Side-chain changes in an antibody Fv directed at an enterococcal KTSC domain

The starting design was an antibody Fv that sat, mainly through its heavy-chain loops, on a KTSC domain-containing protein from Enterococcus. All structures and binding outcomes described here were computed, and none came from an assay.

Target sequence: MRMTPVKSSFLSAFGYDRDSKELCVVFPSGAYTHSGVPQNIYEGLSTAQSKDFFYRRHIAQYPIRKEN

Starting design: VH: QVQLVQSEAEVKKPGSSVKVSCKASGGTFSSNVVSWVRQAPGQGLEWMGGIFALFGDANYAQKFQGRVTITADKSTSTAYMELSSLRSEDTAVYYCARESDDLSELSGFTLAYWGQGTLVTVSS VL: DIQMTQSPSSLSASVGDRVTITCRASQSINNYLNWYQQKPGKAPKLLIYAASNLQSGVPSRFSGSGSGTDFTLTISSLQPEDFATYYCQQSKNFPLTFGQGTKVEIK

Structure prediction before any mutation:
């Protein structure tokens, strides 16, 4: 999965796998993976003016696991 | 309606610490950022830091880095701010404030809801 | 850090006057600019977000304008209850920063 760096208040990187519909995000506390994320939601994050805000409102609700 | 209720006023001695609580009701706690803002008597507003409650990640203003710790307890919908090594210039009203669920992404980190404030007095 | 400078620091005006308060950012903040009203002994209250959007429950005599670095809060017809201190705040980046405040006194 290719990770895109982000310059923001909390989120530092994200990546998306179109086949698995998984979105990986990196925060100061670690890396997390959301399941069942539609491609249009990933595209919304990619183009958002505030990626921190977009994440909190549109992505945080998807099922999540913490990566080791 | 989102409400933020803060702990009561405190009087502290120089060199001690204070921990102020901010209990949220209404709205979604875990997916929001809670900020702490202080105001010394007769002075303006000063942002101290904020926490993303979902992961417990905090960000601090450089001035307070090393003296302030902001935490959150999702099970009680409560944020905390602890300020250590208190000095007389730390005498202020300390506010918690929270972004709105309803605002657009163009609003950024807008502080739509405010607690009632907690007066912390540091006197020798 | 983004510094916010308000002008004037204080003003006196009569009921019915048009009042204008300005706020300048040290670098572009696009439209990530909020205005707050604070009365003595009370918490700040959000008036305007995203430079020009009126918060719910705020009277229509309040308006905001500007983008980039220069912003204005206008009270079209000052009322007795508008006696307060007004703060601008950039909401684009941490650390969040406020203007020093403008105290509005009613004659």
């Amino acid at each position: 999965m290719r990770m895109t760096p982000v310059k923001s208040s909390f989120l530092s990187a994200f990546g998306y796998d179109r086949d698995s519909k998984e979105l990986c995000v990196v925060f100061p506390s670690g890396a997390y993976t959301h399941s069942g994320v539609p491609q249009n939601i990933y595209e919304g994050l990619s183009t958002a003016q505030s990626k921190d805000f977009f994440y909190r409102r549109h992505i945080a609700q998807y099922p999540i696991r913490k990566e080791n | 309606q989102v409400q933020l209720v803060q702990s009561e006023a405190e009087v502290k001695k120089p060199g001690s610490s204070v921990k102020v609580s901010c209990k949220a009701s209404g709205g979604t706690f875990s997916s929001n950022v809670v900020s702490w803002v202080r105001q010394a008597p007769g002075q303006g507003l000063e942002w101290m830091g904020g926490i993303f409650a979902l992961f417990g990640d905090a960000n601090y203003a450089q001035k307070f880095q090393g003296r302030v710790t902001i935490t959150a307890d999702k099970s009680t919908s409560t944020a905390y701010m602890e300020l250590s090594s208190l000095r007389s210039e730390d005498t202020a009203v300390y506010y918690c404030a929270r972004e709105s669920d309803d605002l657009s992404e163009l609003s950024g980190f807008t502080l739509a809801y405010w607690g009632q404030g907690t007066l912390v007095t540091v006197s020798s | 850090d983004i510094q916010m400078t308000q002008s004037p620091s204080s003003l006196s005006a009569s009921v019915g006057d048009r009042v204008t308060i300005t706020c300048r950012a040290s670098q572009s903040i696009n439209n990530y600019l909020n205005w707050y009203q604070q009365k003595p002994g009370k918490a700040p209250k959000l008036l305007i977000y995203a430079a020009s959007n009126l918060q719910s429950g705020v009277p229509s005599r309040f308006s905001g304008s500007g983008s980039g670095t220069d912003f204005t809060l206008t009270i079209s017809s000052l009322q007795p209850e508008d006696f307060a201190t007004y703060y601008c705040q950039q909401s684009k980046n941490f650390p969040l920063t406020f203007g020093q405040g403008t105290k509005v006194e009613i004659k």

Numbering is sequential along each chain. Binder residues are marked VH or VL, and unmarked residues belong to the target. CDR-H2 covered an aromatic patch formed by Phe10, Phe27, Tyr32 and Tyr55, while CDR-H1 and CDR-H3 met the helical residues Arg56 and Arg57. VL reached Ser9, Phe10 and Gln49. Each variant was compared with its parent, the best design up to that point.

The first variant combined VH F55W and F109D. VH Phe55 had rested against Phe27, Tyr32, Tyr55 and Ile64, and VH Phe109 against Ser9 and Asp52. In prediction, the variant behaved as a severely compromised binder, and no reliable pose emerged. Tryptophan may have crowded the aromatic patch, or the new carboxylate may have repelled Asp52.

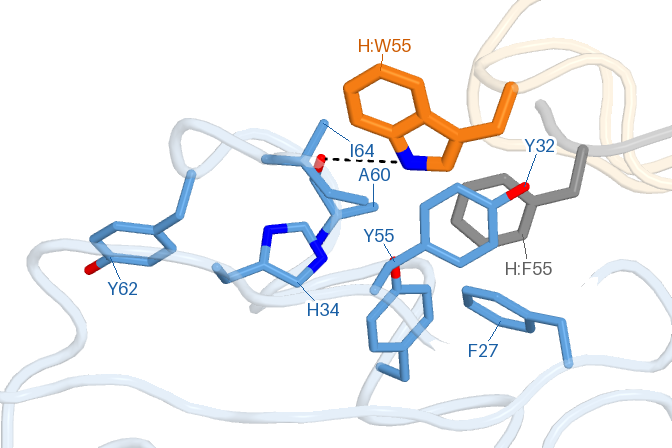
VH F55W near Phe27, Tyr32, Tyr55 and Ile64, with the old side chain gray, the new one orange and target residues blue. Only one of the repeated predictions is pictured each time, with dashes for its possible hydrogen bonds; the discussion ignores those that don't recur across predictions.

VH A58P altered a residue that only grazed Phe10, while VH F109Y added a hydroxyl to the ring beside Ser9 and Asp52. I would call the pair neutral for predicted binding. VH Tyr109 hydrogen-bonded to both neighbours and VH Leu54 gained packing, but lost bonds from VH Asn59 to Ser9 and VL Tyr32 to Gln49 may have offset this.

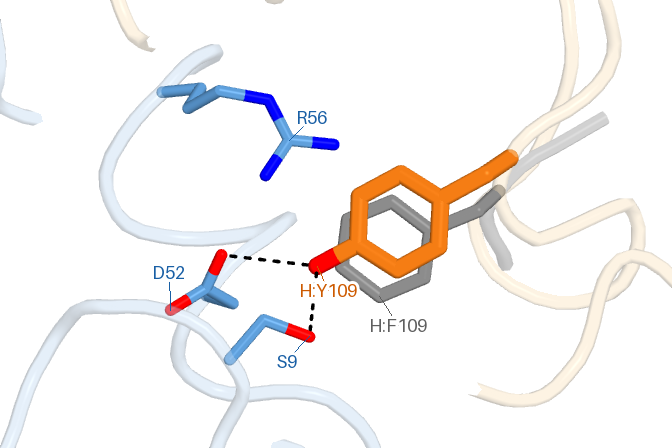
VH F109Y with Ser9, Asp52 and Arg56.

VH S31D and VL Y32H replaced a serine whose backbone bonded to Arg57 and a tyrosine that bonded to and lay against Gln49. The pair was notable for impairing predicted binding, leaving the pose uncertain. The shorter histidine perhaps failed to reach Gln49, although neither mutation was tested alone.

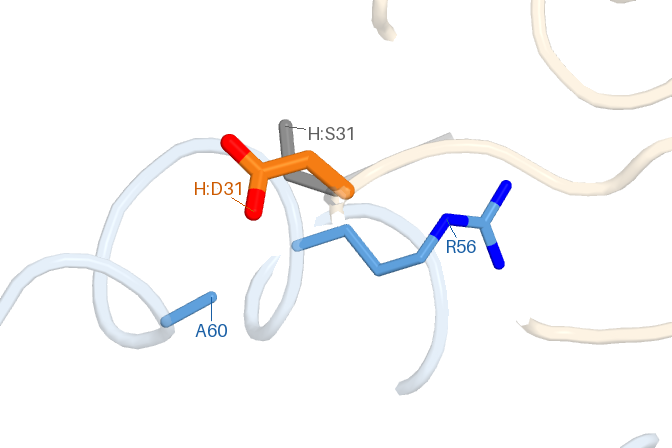
VH S31D with Arg56 and Ala60.

VH G50L placed a side chain where glycine had scarcely contacted Phe10. It tended to leave modelled binding unchanged. The leucine packed against Phe10, but hydrogen bonds from VH Ser31 and VH Asn59 disappeared, possibly cancelling the benefit.

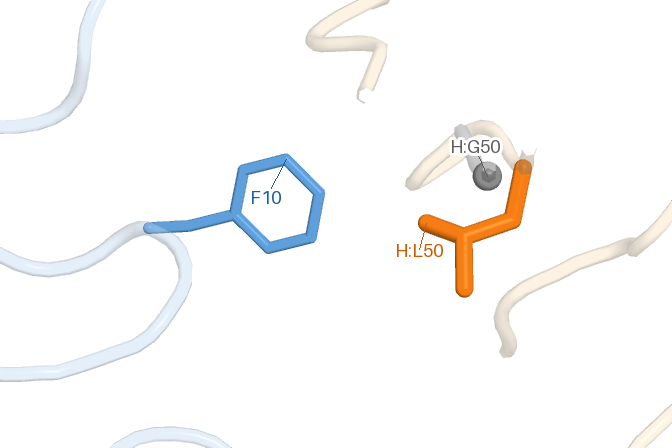
VH G50L with Phe10.

VH S31Y, F55M, D57M and D101S came together. The first two altered the contacts with Arg57 and the aromatic patch. VH Asp57 had lain against Phe10, Pro28 and Ser29, bonding to the backbone and side chain of Ser29, whereas VH Asp101 merely brushed Arg57. The set rendered the binder less potent in prediction, with no dependable pose. Losing both a ring and the Ser29 bonds was a plausible cause.

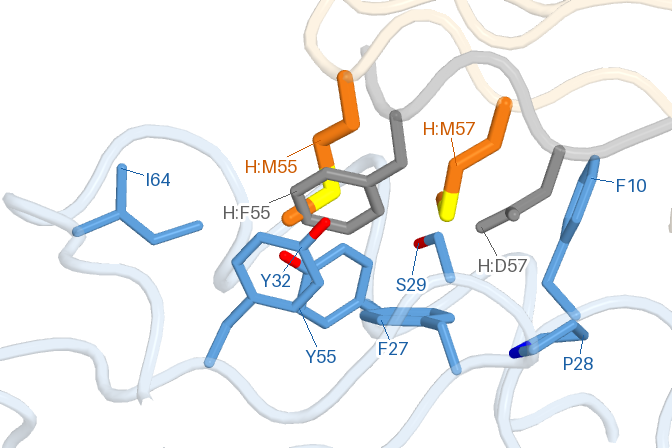
VH F55M and D57M with Phe10, Phe27, Ser29, Tyr32 and Tyr55.

VH D57L changed only the aspartate that bonded to Ser29. This variant behaved as a far poorer binder in the model and could not be placed with confidence. Leucine is similar in size but its side chain cannot accept hydrogen bonds, suggesting that this loop needed a polar partner.

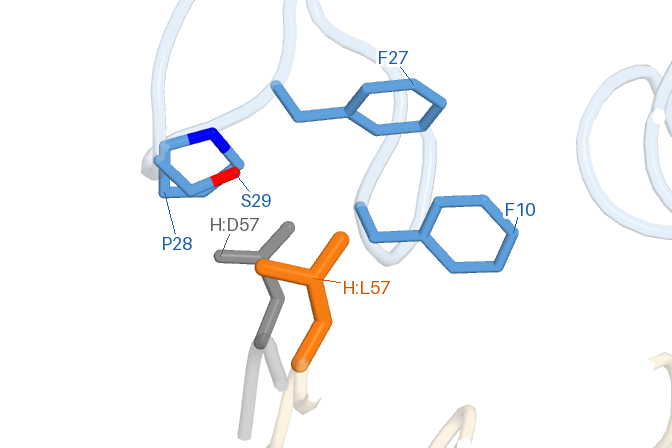
VH D57L with Phe10, Phe27, Pro28 and Ser29.

VH F52T and VL F94R removed two rings, the first in contact with Phe10, Phe27, Tyr55 and Arg56, the second with Ser9 and Phe10. I would call this a heavy loss for predicted binding. No convincing pose remained, probably because Phe10 lost nonpolar cover from both chains.

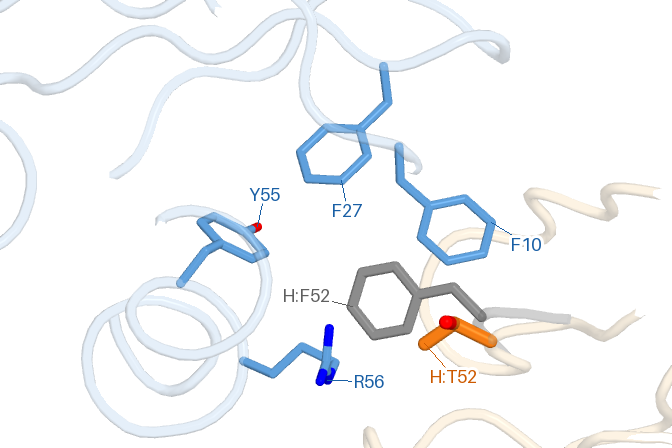
VH F52T with Phe10, Phe27, Tyr55 and Arg56.

VH L106V shortened a residue in marginal contact with Gln49, and VL F94Y added a hydroxyl to the ring against Ser9 and Phe10. These conservative mutations merited attention because they greatly impaired predicted binding. The pose became unreliable, and the earlier contacts did not explain so large an effect.

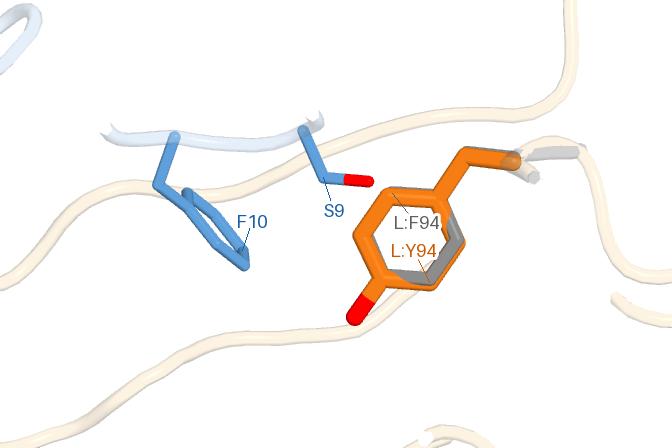
VL F94Y with Ser9 and Phe10.

VH L103D put an acid in place of a leucine that only skimmed Phe53. It tended to improve modelled binding, and the variant became the parent. The aspartate lay loosely near Phe53, Arg57 and His58, while VH Glu105 shifted from Phe53 to Ala48 and Gln49, and VH Ser107 met Phe53. A negative charge probably suited the surroundings of Arg57, although no salt bridge appeared.

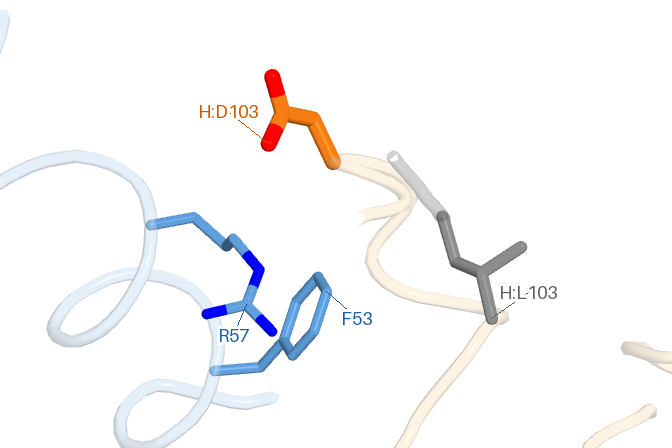
VH L103D with Phe53 and Arg57.

VH S100D changed a residue that bonded to Arg57 through its backbone. It rendered the binder less potent than the parent in prediction. That bond survived, but VH Glu105 lost its hold on Ala48 and Gln49, which suggested an indirect effect on the loop.

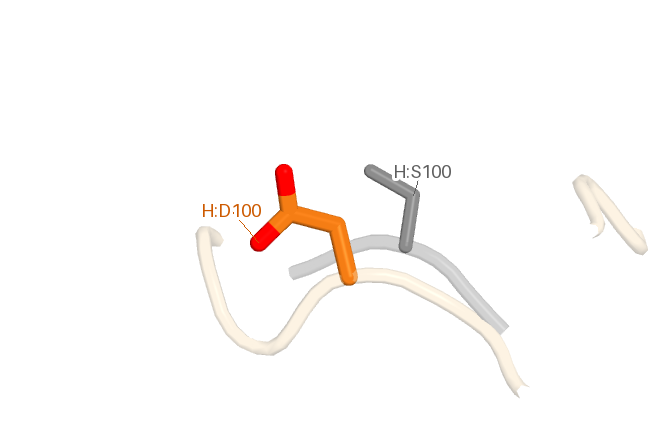
Close-up of VH S100D.

The next variant combined VH S31N, N59K, S100D and G108K. VH Ser31 and VH Ser100 had made backbone bonds to Arg57, VH Asn59 had bonded to the Ser9 backbone and touched Phe10, and VH Gly108 had grazed Phe53 and Arg56. It behaved as an improved binder in prediction and was carried forward. The first three positions kept their contacts, while VH Lys108 and VH Glu105 packed on Phe53. This packing may have helped, or the lysines may have balanced the added acid, but no mutation could be credited individually. The cost of VH S100D was evidently either outweighed or dependent on context.

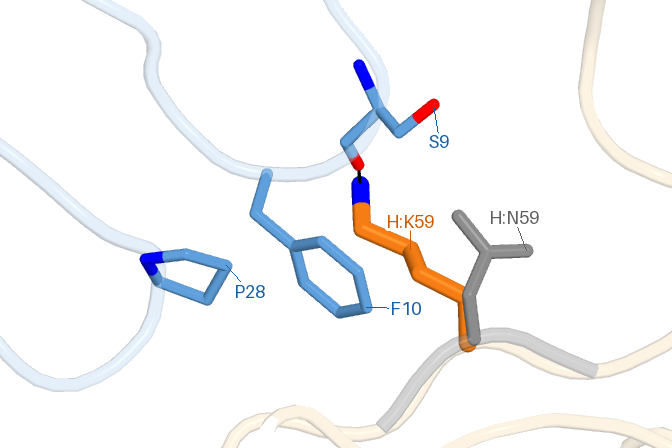
VH N59K with Ser9, Phe10 and Pro28.

VH N31R and F55G replaced the asparagine whose backbone bonded to Arg57 and the ring in the aromatic patch. I would judge the pair a major setback for predicted binding. VH Arg31 reached Ala60 and bonded to Gln61, but VH Gly55 made only faint contact with Ser29 and Tyr32. New packing by VH Leu54 on Tyr55 and Ile64 apparently could not replace the ring.

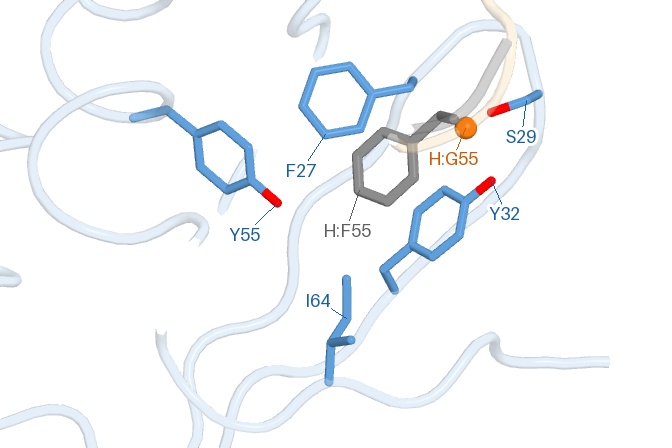
VH F55G with Phe27, Ser29, Tyr32, Tyr55 and Ile64.

VH N31K and D100E lengthened two residues that held Arg57 through their backbones. The pair was of interest because it barely moved predicted binding. Both bonds persisted, as main-chain contacts can when side chains change, and the lysine's added contact with Ala60 and Gln61 brought no evident benefit.

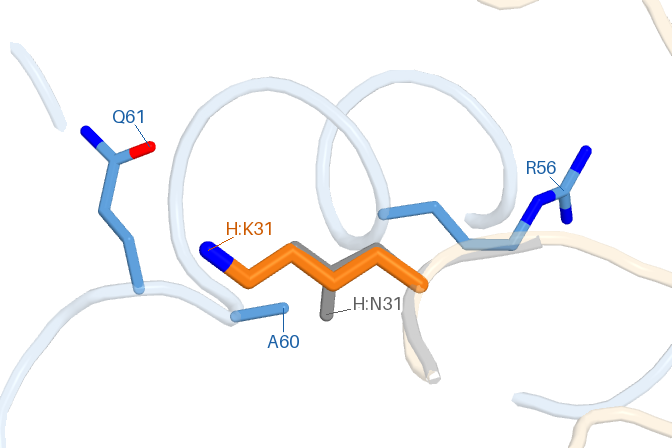
VH N31K with Arg56, Ala60 and Gln61.

VH D101A and E105T removed two acids, the first barely in contact with Arg57, the second bonded to the Ser50 backbone and lying against Ser50 and Phe53. Together they tended to strengthen modelled binding, giving a new parent. VH Thr105 made no consistent contact, but VH Ala101 packed against Arg56 and Arg57, and the backbones of VH Ala101 and VH Asp103 bonded to Arg57. VH Asn31 switched to the Arg56 backbone, VH Asn32 released Arg57, and VH Glu99 kept only its Arg56 salt bridge while gaining Phe53. The loop seemed to fit more closely around Arg57, though either mutation could have been responsible.

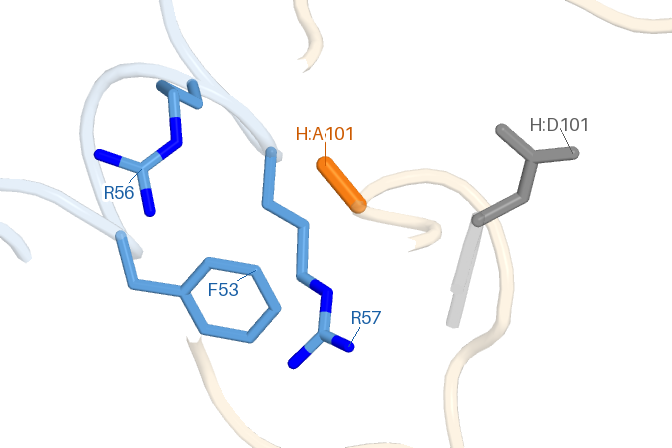
VH D101A with Phe53, Arg56 and Arg57.

VH F52G, L54Y, F55Y and A101F altered both rings on the aromatic patch, a leucine touching Ala60 and the alanine against the two arginines. They rendered the binder far less potent in prediction, without a credible pose. The gap left by VH Phe52 was one likely cause, and crowding at the enlarged positions another.

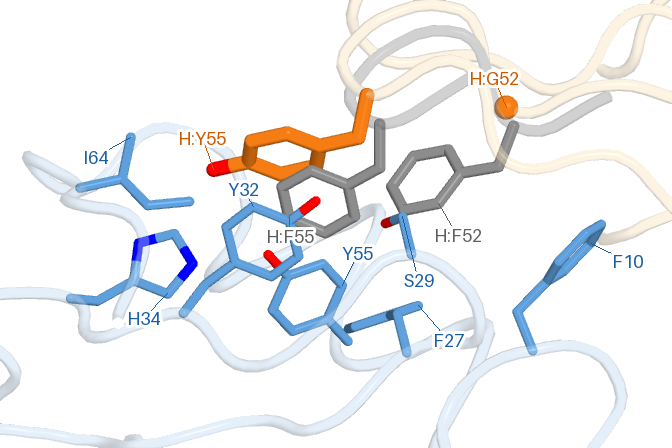
VH F55Y and F52G with Phe10, Phe27, Tyr32, Tyr55 and Ile64.

VH L106Y and S107Y replaced a leucine whose backbone now bonded to Arg57 and a serine at the edge of Phe53. The variant behaved as a compromised binder in the model. Both contacts stayed much the same, and VL Tyr32 touched Gln49, so the contacts left the decline unexplained.

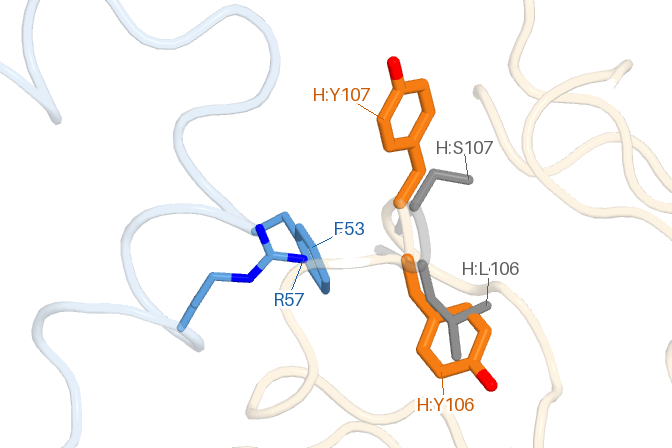
VH L106Y and S107Y with Phe53 and Arg57.

In VH V33W, G50S, S104M and S107K, the valine had packed against Phe10 and Arg56, while the other three had lightly touched Phe10, Arg57 and Phe53, respectively. I would call the set strongly detrimental to predicted binding. No trustworthy pose was found, perhaps because tryptophan overfilled the valine's space.

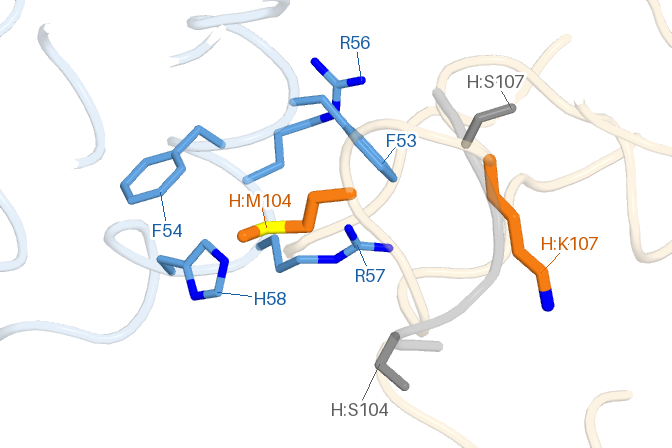
VH S104M and S107K with Phe53, Arg56, Arg57 and His58.

VH K59L, E99W, A101Y and S107F replaced the lysine bonded to Ser9, the glutamate paired with Arg56, the alanine against both arginines and the serine near Phe53. The set was instructive because it sharply impaired predicted binding, leaving no secure pose. It removed two polar interactions and added three rings to CDR-H3, and either change might have sufficed.

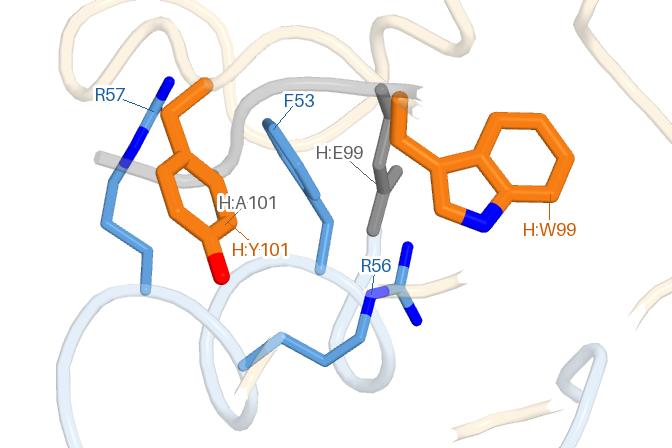
VH A101Y and E99W with Phe53, Arg56 and Arg57.

The best design overall therefore carried VH S31N, N59K, S100D, D101A, L103D, E105T and G108K, with VL unchanged. Its interface was modelled with confidence, and it was predicted to bind far better than the starting design.

Final design: VH: QVQLVQSEAEVKKPGSSVKVSCKASGGTFSNNVVSWVRQAPGQGLEWMGGIFALFGDAKYAQKFQGRVTITADKSTSTAYMELSSLRSEDTAVYYCAREDADDSTLSKFTLAYWGQGTLVTVSS VL: DIQMTQSPSSLSASVGDRVTITCRASQSINNYLNWYQQKPGKAPKLLIYAASNLQSGVPSRFSGSGSGTDFTLTISSLQPEDFATYYCQQSKNFPLTFGQGTKVEIK

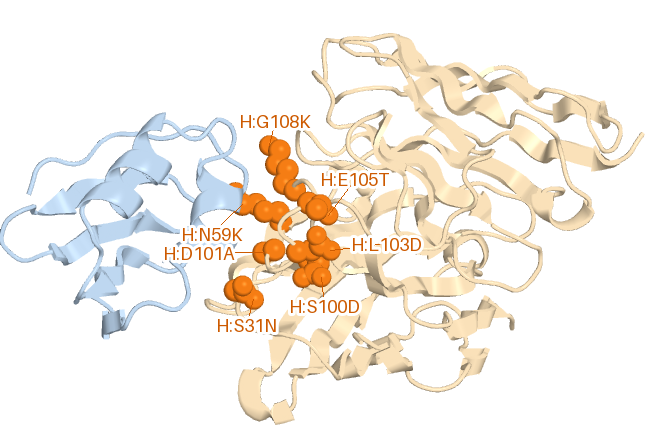
The final complex, with the target pale blue, the binder pale orange and the side chains that differ from the start as orange spheres.

The predictions favored a nonpolar core of phenylalanines at VH 52, VH 55 and VL 94, with a compact valine at VH 33, covering Phe10 and its aromatic neighbours. Every variant that altered these residues fared worse, although each also carried other mutations. At the rim, they favored aspartate at VH 57 for Ser29, a hydrogen-bond donor at VH 59 for the Ser9 backbone, and either phenylalanine or tyrosine at VH 109.

Along the helix, the preferred arrangement paired VH Glu99 with Arg56, laid VH Lys108 on Phe53 and offered Arg57 backbone hydrogen bonds from CDR-H3, with a small residue at VH 101 and an acid at VH 103. The predictions argued against hydrophobic replacement of VH Asp57, against combinations that put bulky rings at VH 99, 101, 106 or 107, and against assuming that any extra acid near the arginines would help.